The target was the HMA domain-containing protein from Ricinus communis.

Target sequence: MDKVTLHIDGMACGGCAATVQKVLSGIEGVADAQVSHQTASAEITYDASKVQPATLASAVTQAGYPAK

Starting nanobody (VHH), numbered sequentially like the target, not by an antibody scheme: QVQLQESGGGLVQPGGSLRLSCAASGLIDSLKSIGWFRQAPGKEREFVAMIQLLIGRTDYADSVKGRFTISRDNGKNTVYLQMDSLKPEDTAVYYCAASTKILLGNYSPEKFDSWGQGTQVTVSS

A model of the two together, with the target as the first chain:
């Protein structure tokens, strides 16, 4: 399992962070996601054979929270 | 447990339109992806279209892009497949399928946890 930290814009509160965590945790290949609106970031544990960080960032961006 | 019920199949002439519906019931809060597959006689099930329920992303097989549109209602328990400009090669049994994962490519049948019974679509003059 690999780990990556994404920077995520537009999370104004804990509710936005919960939405982002739900998206990330639902993606095939993601084992864990810890999202913080205070640090505007997510720490993600994932299976590199199933998903790549760029794909994770794209999914969060499509949910309305620009990520990189 | 999720149950899926398709409707809207039938006989149509080439160039015609049909709208398929897939109604989901049961533990639907766990669903993340709903889509459509089809199977012609003697062929394997093939991917047609997909919508991710949480993020709203849609994907289509190349053979149906520009002709088919997947959508969902505001109640979030029914997914539709609008099929326009139908061709004889679209003739198949269409299956609704659902997954508890957000699928971001490689939409093979084994990635789907729940399946409907199928609805026949026949495009013939």
């Amino acid at each position: 399992m690999d780990k990556v930290t994404l920077h995520i814009d537009g999370m104004a509160c804990g509710g936005c962070a919960a939405t982002v965590q739900k998206v990330l945790s639902g993606i095939e290949g993601v084992a864990d996601a810890q999202v913080s609106h205070q640090t505007a970031s997510a720490e993600i544990t994932y299976d590199a054979s199933k998903v790549q960080p760029a794909t994770l960032a794209s999914a969060v961006t499509q949910a309305g929270y620009p990520a990189k | 447990q999720v149950q899926l019920q398709e409707s809207g199949g039938g006989l149509v002439q080439p160039g015609g339109s049909l709208r398929l519906s897939c109604a989901a019931s049961g533990l639907i809060d766990s669903l993340k992806s709903i889509g459509w597959f089809r199977q012609a006689p003697g062929k394997e099930r093939e991917f047609v279209a997909m919508i991710q329920l949480l993020i709203g992303r849609t994907d289509y097989a190349d053979s149906v892009k520009g002709r088919f549109t997947i959508s969902r209602d505001n109640g979030k328990n029914t997914v539709y497949l609008q099929m326009d400009s139908l061709k004889p090669e679209d003739t198949a049994v269409y299956y609704c399928a659902a997954s508890t994962k957000i699928l971001l490519g490689n939409y093979s049948p084994e990635k789907f946890d729940s399946w409907g019974q199928g609805t026949q679509v026949t495009v013939s003059s």

Every structure and outcome here came from computational prediction, and no binding was measured.

## Mutant 1

Arg57Glu/Ile102Phe reversed a charge in the binder's CDR2 loop and put an aromatic ring into CDR3. The starting design, the first incumbent, had no reliable placement on the target, so neither old residue had known partners. The pair was predicted to impair binding. The mutant's placement was also uncertain, leaving no contacts to explain the loss.

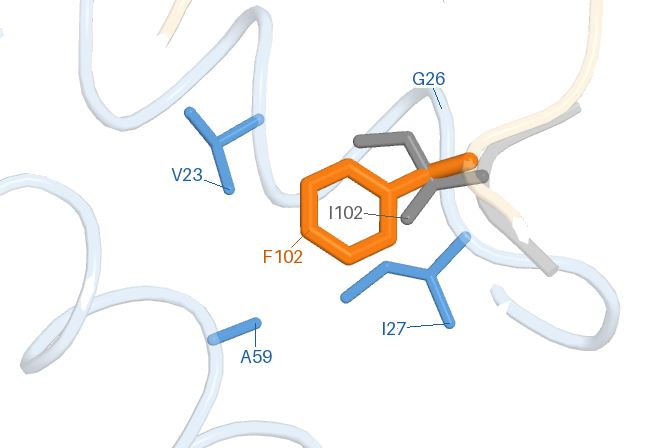
Ile102Phe near target Val23, Gly26, Ile27 and Ala59, with the old side chain gray, the new one orange and target residues blue. Only one of the repeated predictions is pictured each time, with dashes for its possible hydrogen bonds; the description keeps to bonds found in a majority of the models.

## Mutant 2

Leu54Met/Leu103Asp/Lys111Arg made a CDR2 side chain more flexible, added an acid to CDR3 and exchanged one base for another there. The original residues had no established contacts. This combination was computed to be unfavorable, and no dependable complex emerged to show why.

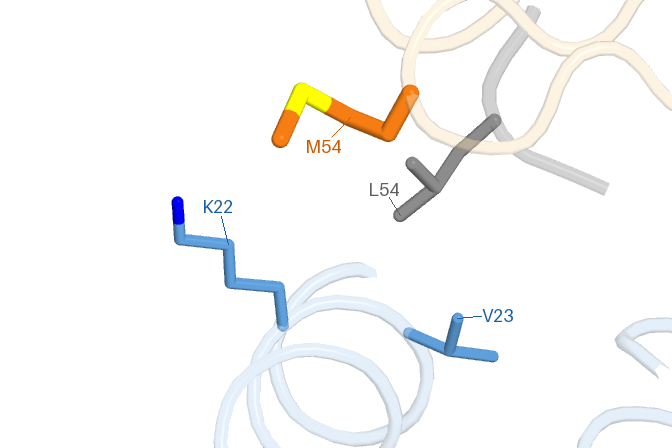
Leu54Met beside target Lys22 and Val23.

## Mutant 3

Ile102Tyr/Leu103Lys/Leu104Arg turned a hydrophobic stretch of CDR3, with no known partners, into an aromatic residue and two bases. Binding was predicted to be impaired. The pose stayed unresolved, so any cost of losing that greasy surface was conjecture.

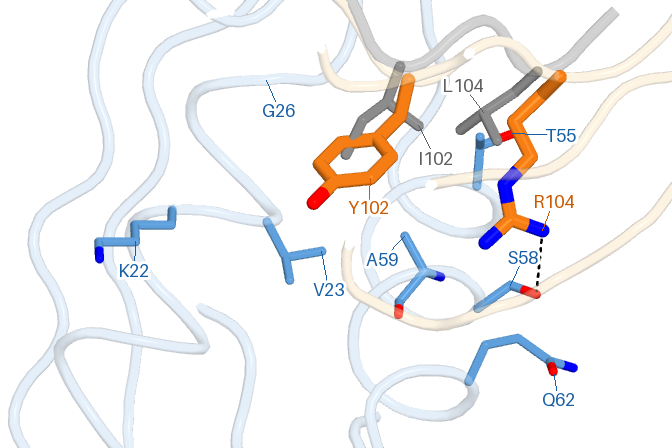
Ile102Tyr/Leu104Arg with target residues including Val23, Gly26, Thr55 and Ala59.

## Mutant 4

Ile55Phe/Arg57Lys enlarged a hydrophobic side chain in CDR2 and kept the nearby positive charge. Neither old residue had a defined contact. The replacements were computed to be unfavorable, and the model again could not say where the binder sat.

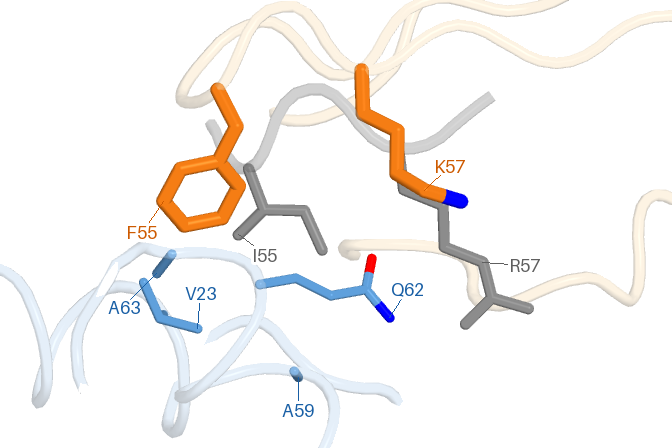
Ile55Phe/Arg57Lys near target Val23, Ala59, Gln62 and Ala63.

## Mutant 5

Leu54Phe/Arg57Phe/Ile102Leu brought two rings into CDR2 and shifted a side-chain branch in CDR3, all at positions without assigned partners. Together they were predicted to impair binding. The added aromatic surface produced no trustworthy interface.

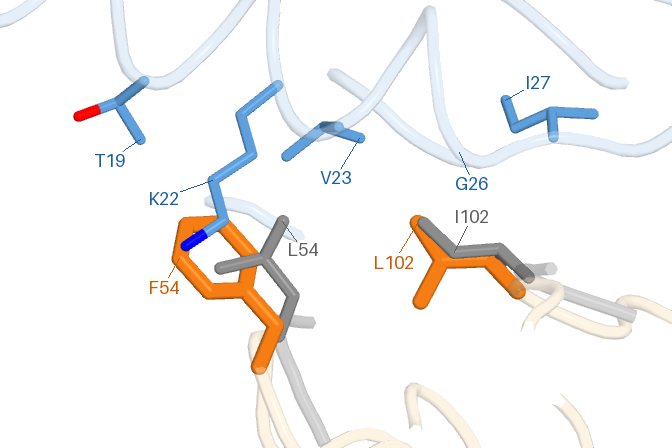
Ile102Leu/Leu54Phe with target Thr19, Lys22, Val23, Gly26 and Ile27.

## Mutant 6

Leu54Phe/Ile102Val/Lys111Arg combined a ring in CDR2 with two conservative CDR3 replacements. What the old residues touched was unknown. The result was computed to be unfavorable, with an orientation too uncertain to interpret.

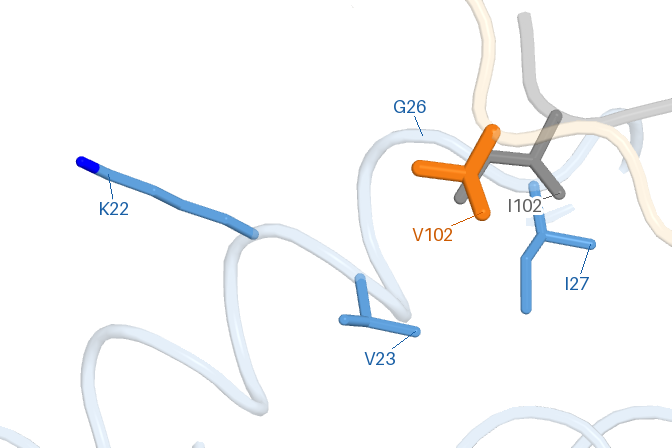
Ile102Val near target Lys22, Val23, Gly26 and Ile27.

## Mutant 7

Leu54Gln/Ile55Tyr/Leu104Lys put polar groups on three aliphatic positions across CDR2 and CDR3, none with settled contacts. The prediction was that this would impair binding. No credible pose appeared, so the cause remained open.

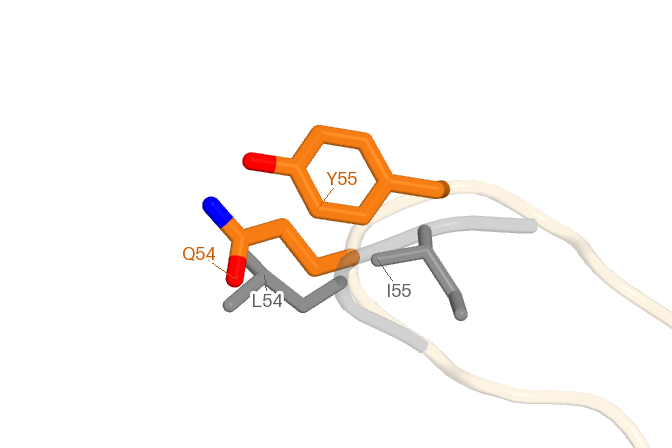
Ile55Tyr/Leu54Gln, with the old binder laid onto the new pose and no target residue close enough to draw.

## Mutant 8

Leu54Tyr/Leu104Gln/Lys111Thr placed neutral polar residues in CDR2 and CDR3, replacing two leucines and a lysine of undetermined role. It was computed to be unfavorable. The binder still lacked a reliable site, and the starting design remained the incumbent.

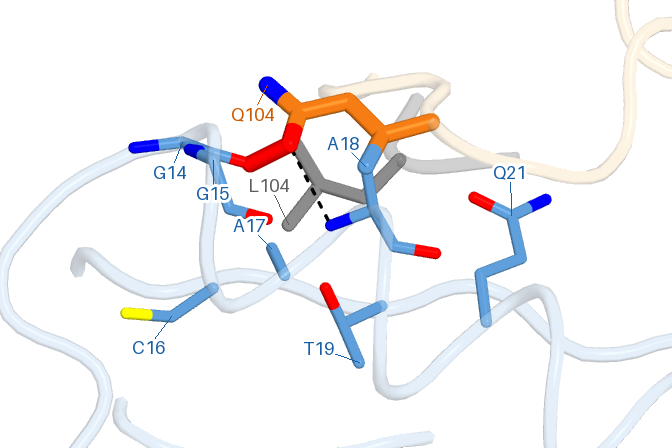
Leu104Gln, with the old binder laid onto the new pose, near target residues including Cys16, Ala17, Thr19 and Gln21.

## Mutant 9

Thr100Lys/Ile102Thr/Leu104Phe added a charge, a hydroxyl and a ring to CDR3, where the old residues had no identifiable partners. These replacements were predicted to improve binding, and the mutant became the incumbent, carrying all three forward.

A defined pose now appeared. The binder's Thr102 formed backbone-to-backbone hydrogen bonds with target Gly26 and Glu28 and rested against Ile27, where a helix gave way to a loop. The binder's Phe104 lay against target Ile27 and Thr55, while Lys100 only grazed Gly26. Backbone pairing demands precise geometry, so it plausibly fixed the loop's position while the ring covered neighboring nonpolar surface. No single replacement could be credited.

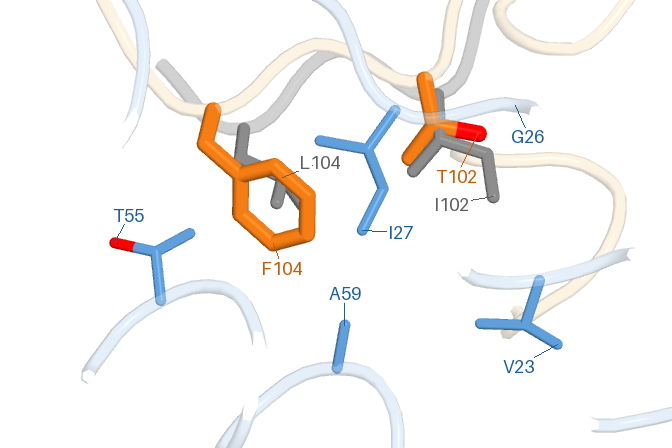
Ile102Thr/Leu104Phe with target Val23, Gly26, Ile27, Thr55 and Ala59.

## Mutant 10

Arg57Gln/Phe104Leu/Tyr107Ile changed a CDR2 arginine that brushed target Gln62, the CDR3 ring lying on target Ile27 and Thr55, and a CDR3 tyrosine without lasting target contact. The set was computed to be strongly favorable and became the incumbent.

The binder's Gln57 now lay against target Gln62 and hydrogen-bonded to it. An amide can both donate and accept hydrogen bonds, which probably suited this neutral partner. The restored Leu104 kept the ring's partners, showing that those contacts needed no aromatic residue, and Ile107 made no steady contact. The binder's Ile55 lost its packing with target Val23 and Gln62. The new hydrogen bond was an appealing explanation for the gain, but it was not tested alone.

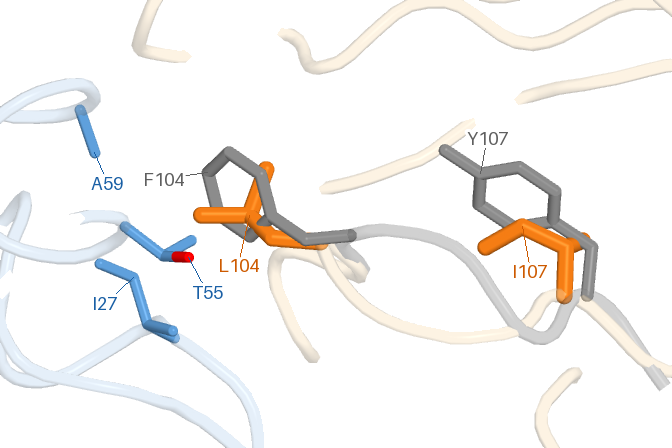
Phe104Leu/Tyr107Ile with target Ile27, Thr55 and Ala59.

## Mutant 11

Thr102His/Leu104Ser altered the CDR3 residue paired with the backbone of target Gly26 and Glu28, along with the leucine covering Ile27 and Thr55. It was predicted to impair binding severely. The defined pose disappeared. Histidine may have been too bulky for close backbone pairing, or serine too small and polar to cover Ile27.

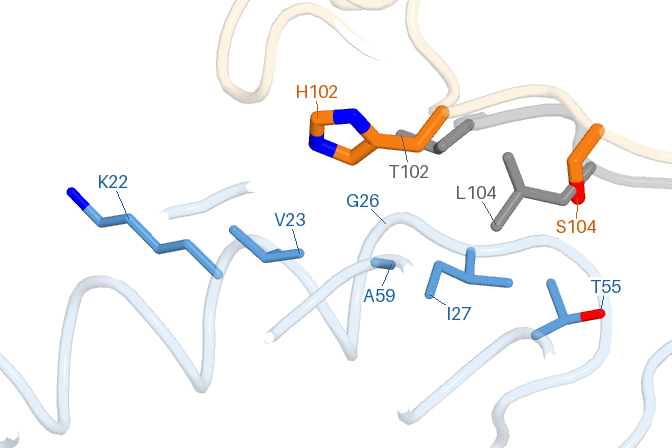
Thr102His/Leu104Ser with target residues including Gly26, Ile27 and Thr55.

## Mutant 12

Leu54Asp/Ile55Val/Thr102Val replaced the CDR2 residues resting on target Lys22 and Ala59 and the threonine bonded to Gly26 and Glu28. This was computed to be highly unfavorable, and the binder could no longer be placed reliably. Aspartate might have seemed a natural partner for Lys22, but leucine probably used that side chain's nonpolar stem. Shortening position 55 or removing the hydroxyl at 102 could also have contributed.

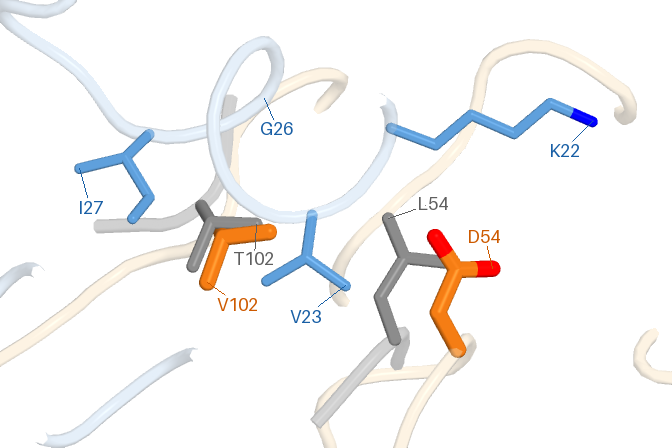
Thr102Val/Leu54Asp near target Lys22, Val23, Gly26 and Ile27.

## Mutant 13

Thr102Ile/Ser108Thr restored the original isoleucine where threonine met target Gly26, Ile27 and Glu28, and enlarged a CDR3 serine with no persistent target contact. Binding was predicted to be greatly impaired.

Yet Ile102 kept the backbone hydrogen bonds and pressed against target Val23, Gly26 and Ile27. The binder's Ile55 gained contact with target Val23 and Ala63, and Thr108 stayed off the interface. The contacts did not explain the loss, a reminder that touching more of a target need not help.

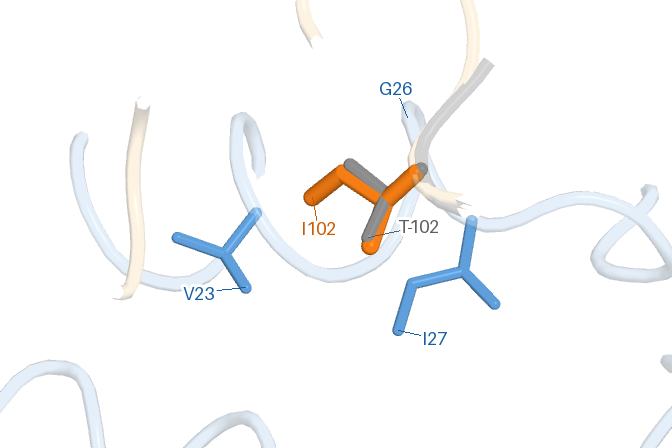
Thr102Ile against target Val23, Gly26 and Ile27.

## Mutant 14

Ser108Thr/Phe112Met changed two CDR3 residues, neither in steady contact with the target. The pair was computed to be very favorable, and both replacements passed into the new incumbent.

Neither new side chain engaged the target, although the binder's Ile55 regained its contact with target Gln62. An indirect effect on loop shape was possible, but the contacts said little about so large a gain. Because Ser108Thr was shared with mutant 13, suspicion for that earlier loss fell mainly on Thr102Ile.

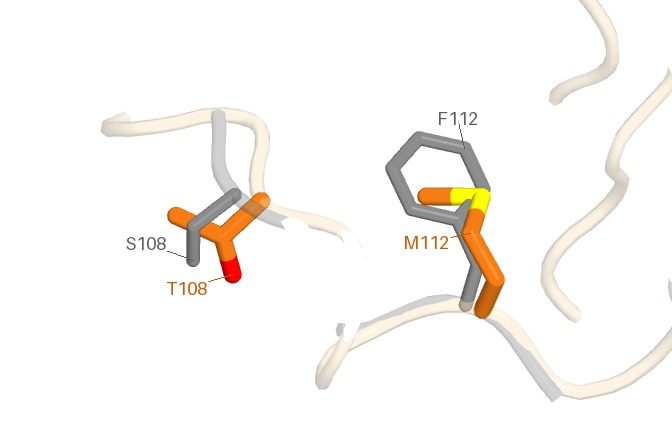
Ser108Thr/Phe112Met, with no target residue close enough to draw.

## Mutant 15

Lys32Gln/Lys101Ser/Leu103Trp replaced a CDR1 lysine that skimmed target Gly26 and two CDR3 residues lying against Glu28. A large impairment of binding was predicted, and the pose became indeterminate. Removing positive charge near an acidic residue may have hurt, as may crowding it with tryptophan.

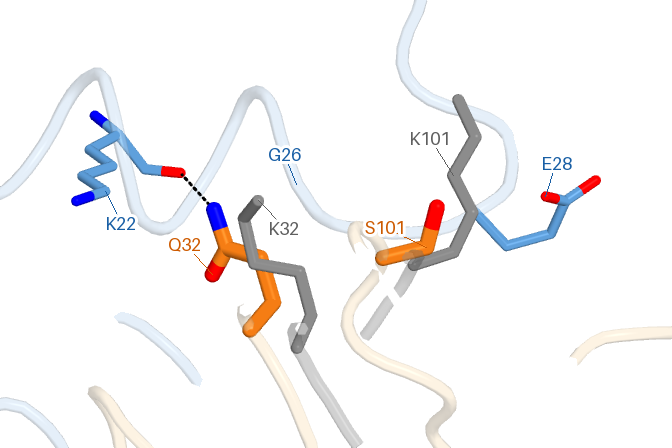
Lys32Gln/Lys101Ser near target Lys22, Gly26 and Glu28.

## Mutant 16

Ile55Leu/Thr102Gln changed the CDR2 isoleucine touching target Ala59 and Gln62 and the threonine paired with Gly26 and Glu28. The computed effect was strongly unfavorable, with no dependable pose left. Both old side chains branched right beside the backbone and neither new one did, so a poorer local fit was plausible. Polarity alone at 102 did not seem to ensure success.

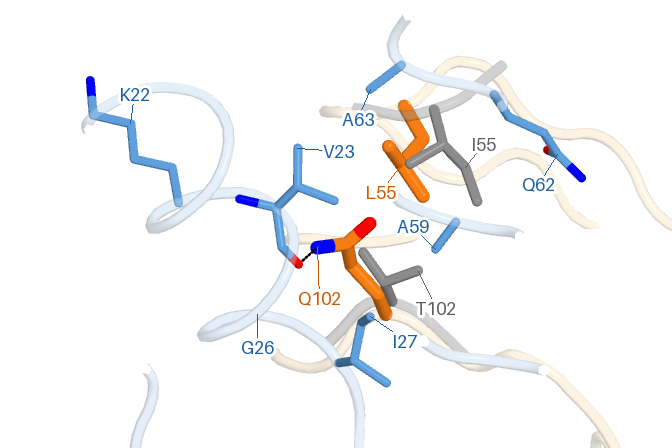
Thr102Gln/Ile55Leu with target residues including Gly26, Ile27, Ala59 and Gln62.

## Mutant 17

Lys32Pro/Lys111Arg replaced the CDR1 lysine at the edge of target Gly26 and the CDR3 lysine that lay along Glu28 and formed a salt bridge with it. The pair was predicted to impair binding substantially.

Arg111 retained the salt bridge but not the packing, Pro32 had no steady target contact, and the binder's Leu54 lost touch with target Val23. Proline may have distorted CDR1 and disturbed adjacent loops, or arginine may have fitted less closely. Preserving the charge pair was not enough.

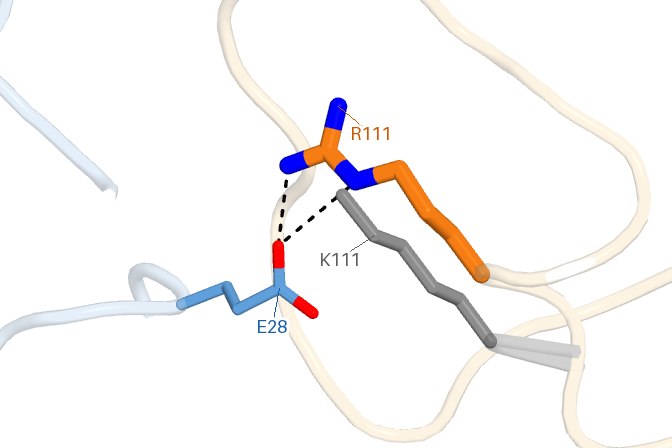
Lys111Arg beside target Glu28.

## Mutant 18

Lys101Tyr/Leu103Ala/Leu104Val replaced two CDR3 residues flanking target Glu28 and the leucine on target Ile27 and Thr55. It was computed to be markedly unfavorable, and the binder lost its defined placement. The shorter side chains probably left surface uncovered, while tyrosine removed a positive charge near Glu28.

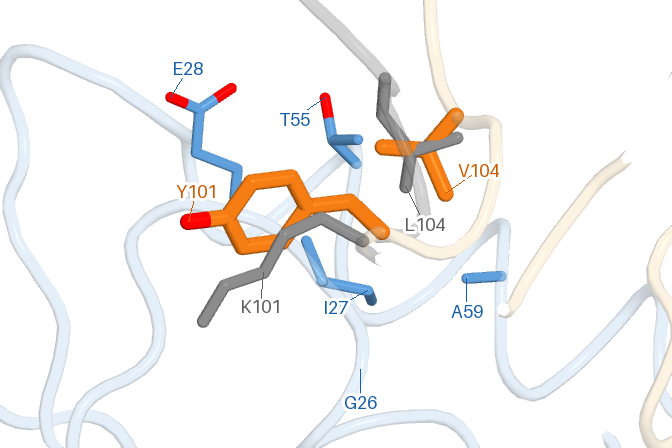
Leu104Val/Lys101Tyr with target Gly26, Ile27, Glu28, Thr55 and Ala59.

## What the target wanted

Mutant 14 was the best design overall, with a confidently modelled interface and far better predicted binding than the start. It carried Arg57Gln/Thr100Lys/Ile102Thr/Tyr107Ile/Ser108Thr/Phe112Met.

Final sequence: QVQLQESGGGLVQPGGSLRLSCAASGLIDSLKSIGWFRQAPGKEREFVAMIQLLIGQTDYADSVKGRFTISRDNGKNTVYLQMDSLKPEDTAVYYCAASKKTLLGNITPEKMDSWGQGTQVTVSS

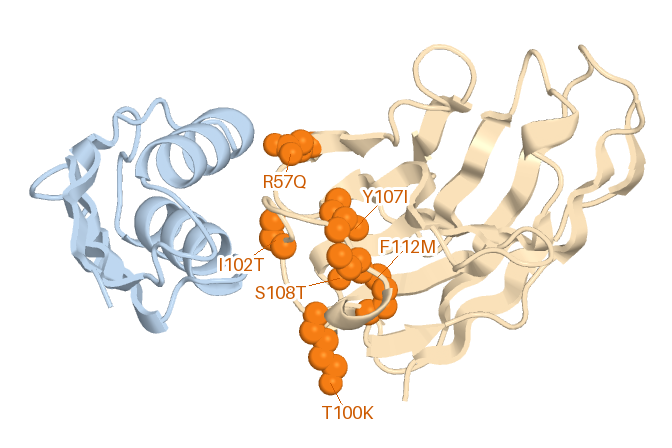
The whole final complex, with the target pale blue, the binder pale orange and side chains differing from the start as orange spheres.

The predictions favored a CDR3 whose backbone paired with target Gly26 and Glu28, with a small, polar, branched threonine at binder position 102 resting on Ile27. Around target Glu28 they favored Lys101, Leu103 and a salt-bridging Lys111. Binder position 104 suited a sizeable hydrophobic residue, leucine in the best design, covering target Ile27 and Thr55.

In CDR2, the predictions favored aliphatic side chains against the helices, with binder Leu54 on target Lys22 and Val23, and binder Ile55 on target Ala59 and Gln62. A neutral amide at binder position 57 supplied a hydrogen bond to Gln62. Ile107, Thr108 and Met112 accompanied large predicted gains without steady target contact.

Since replacements always came in groups, the warnings were provisional. The predictions argued against exchanging Thr102 even for similar residues, shrinking Leu104 or making it polar, putting an acid at binder position 54 or proline at 32, and disturbing the side chains gathered around target Glu28.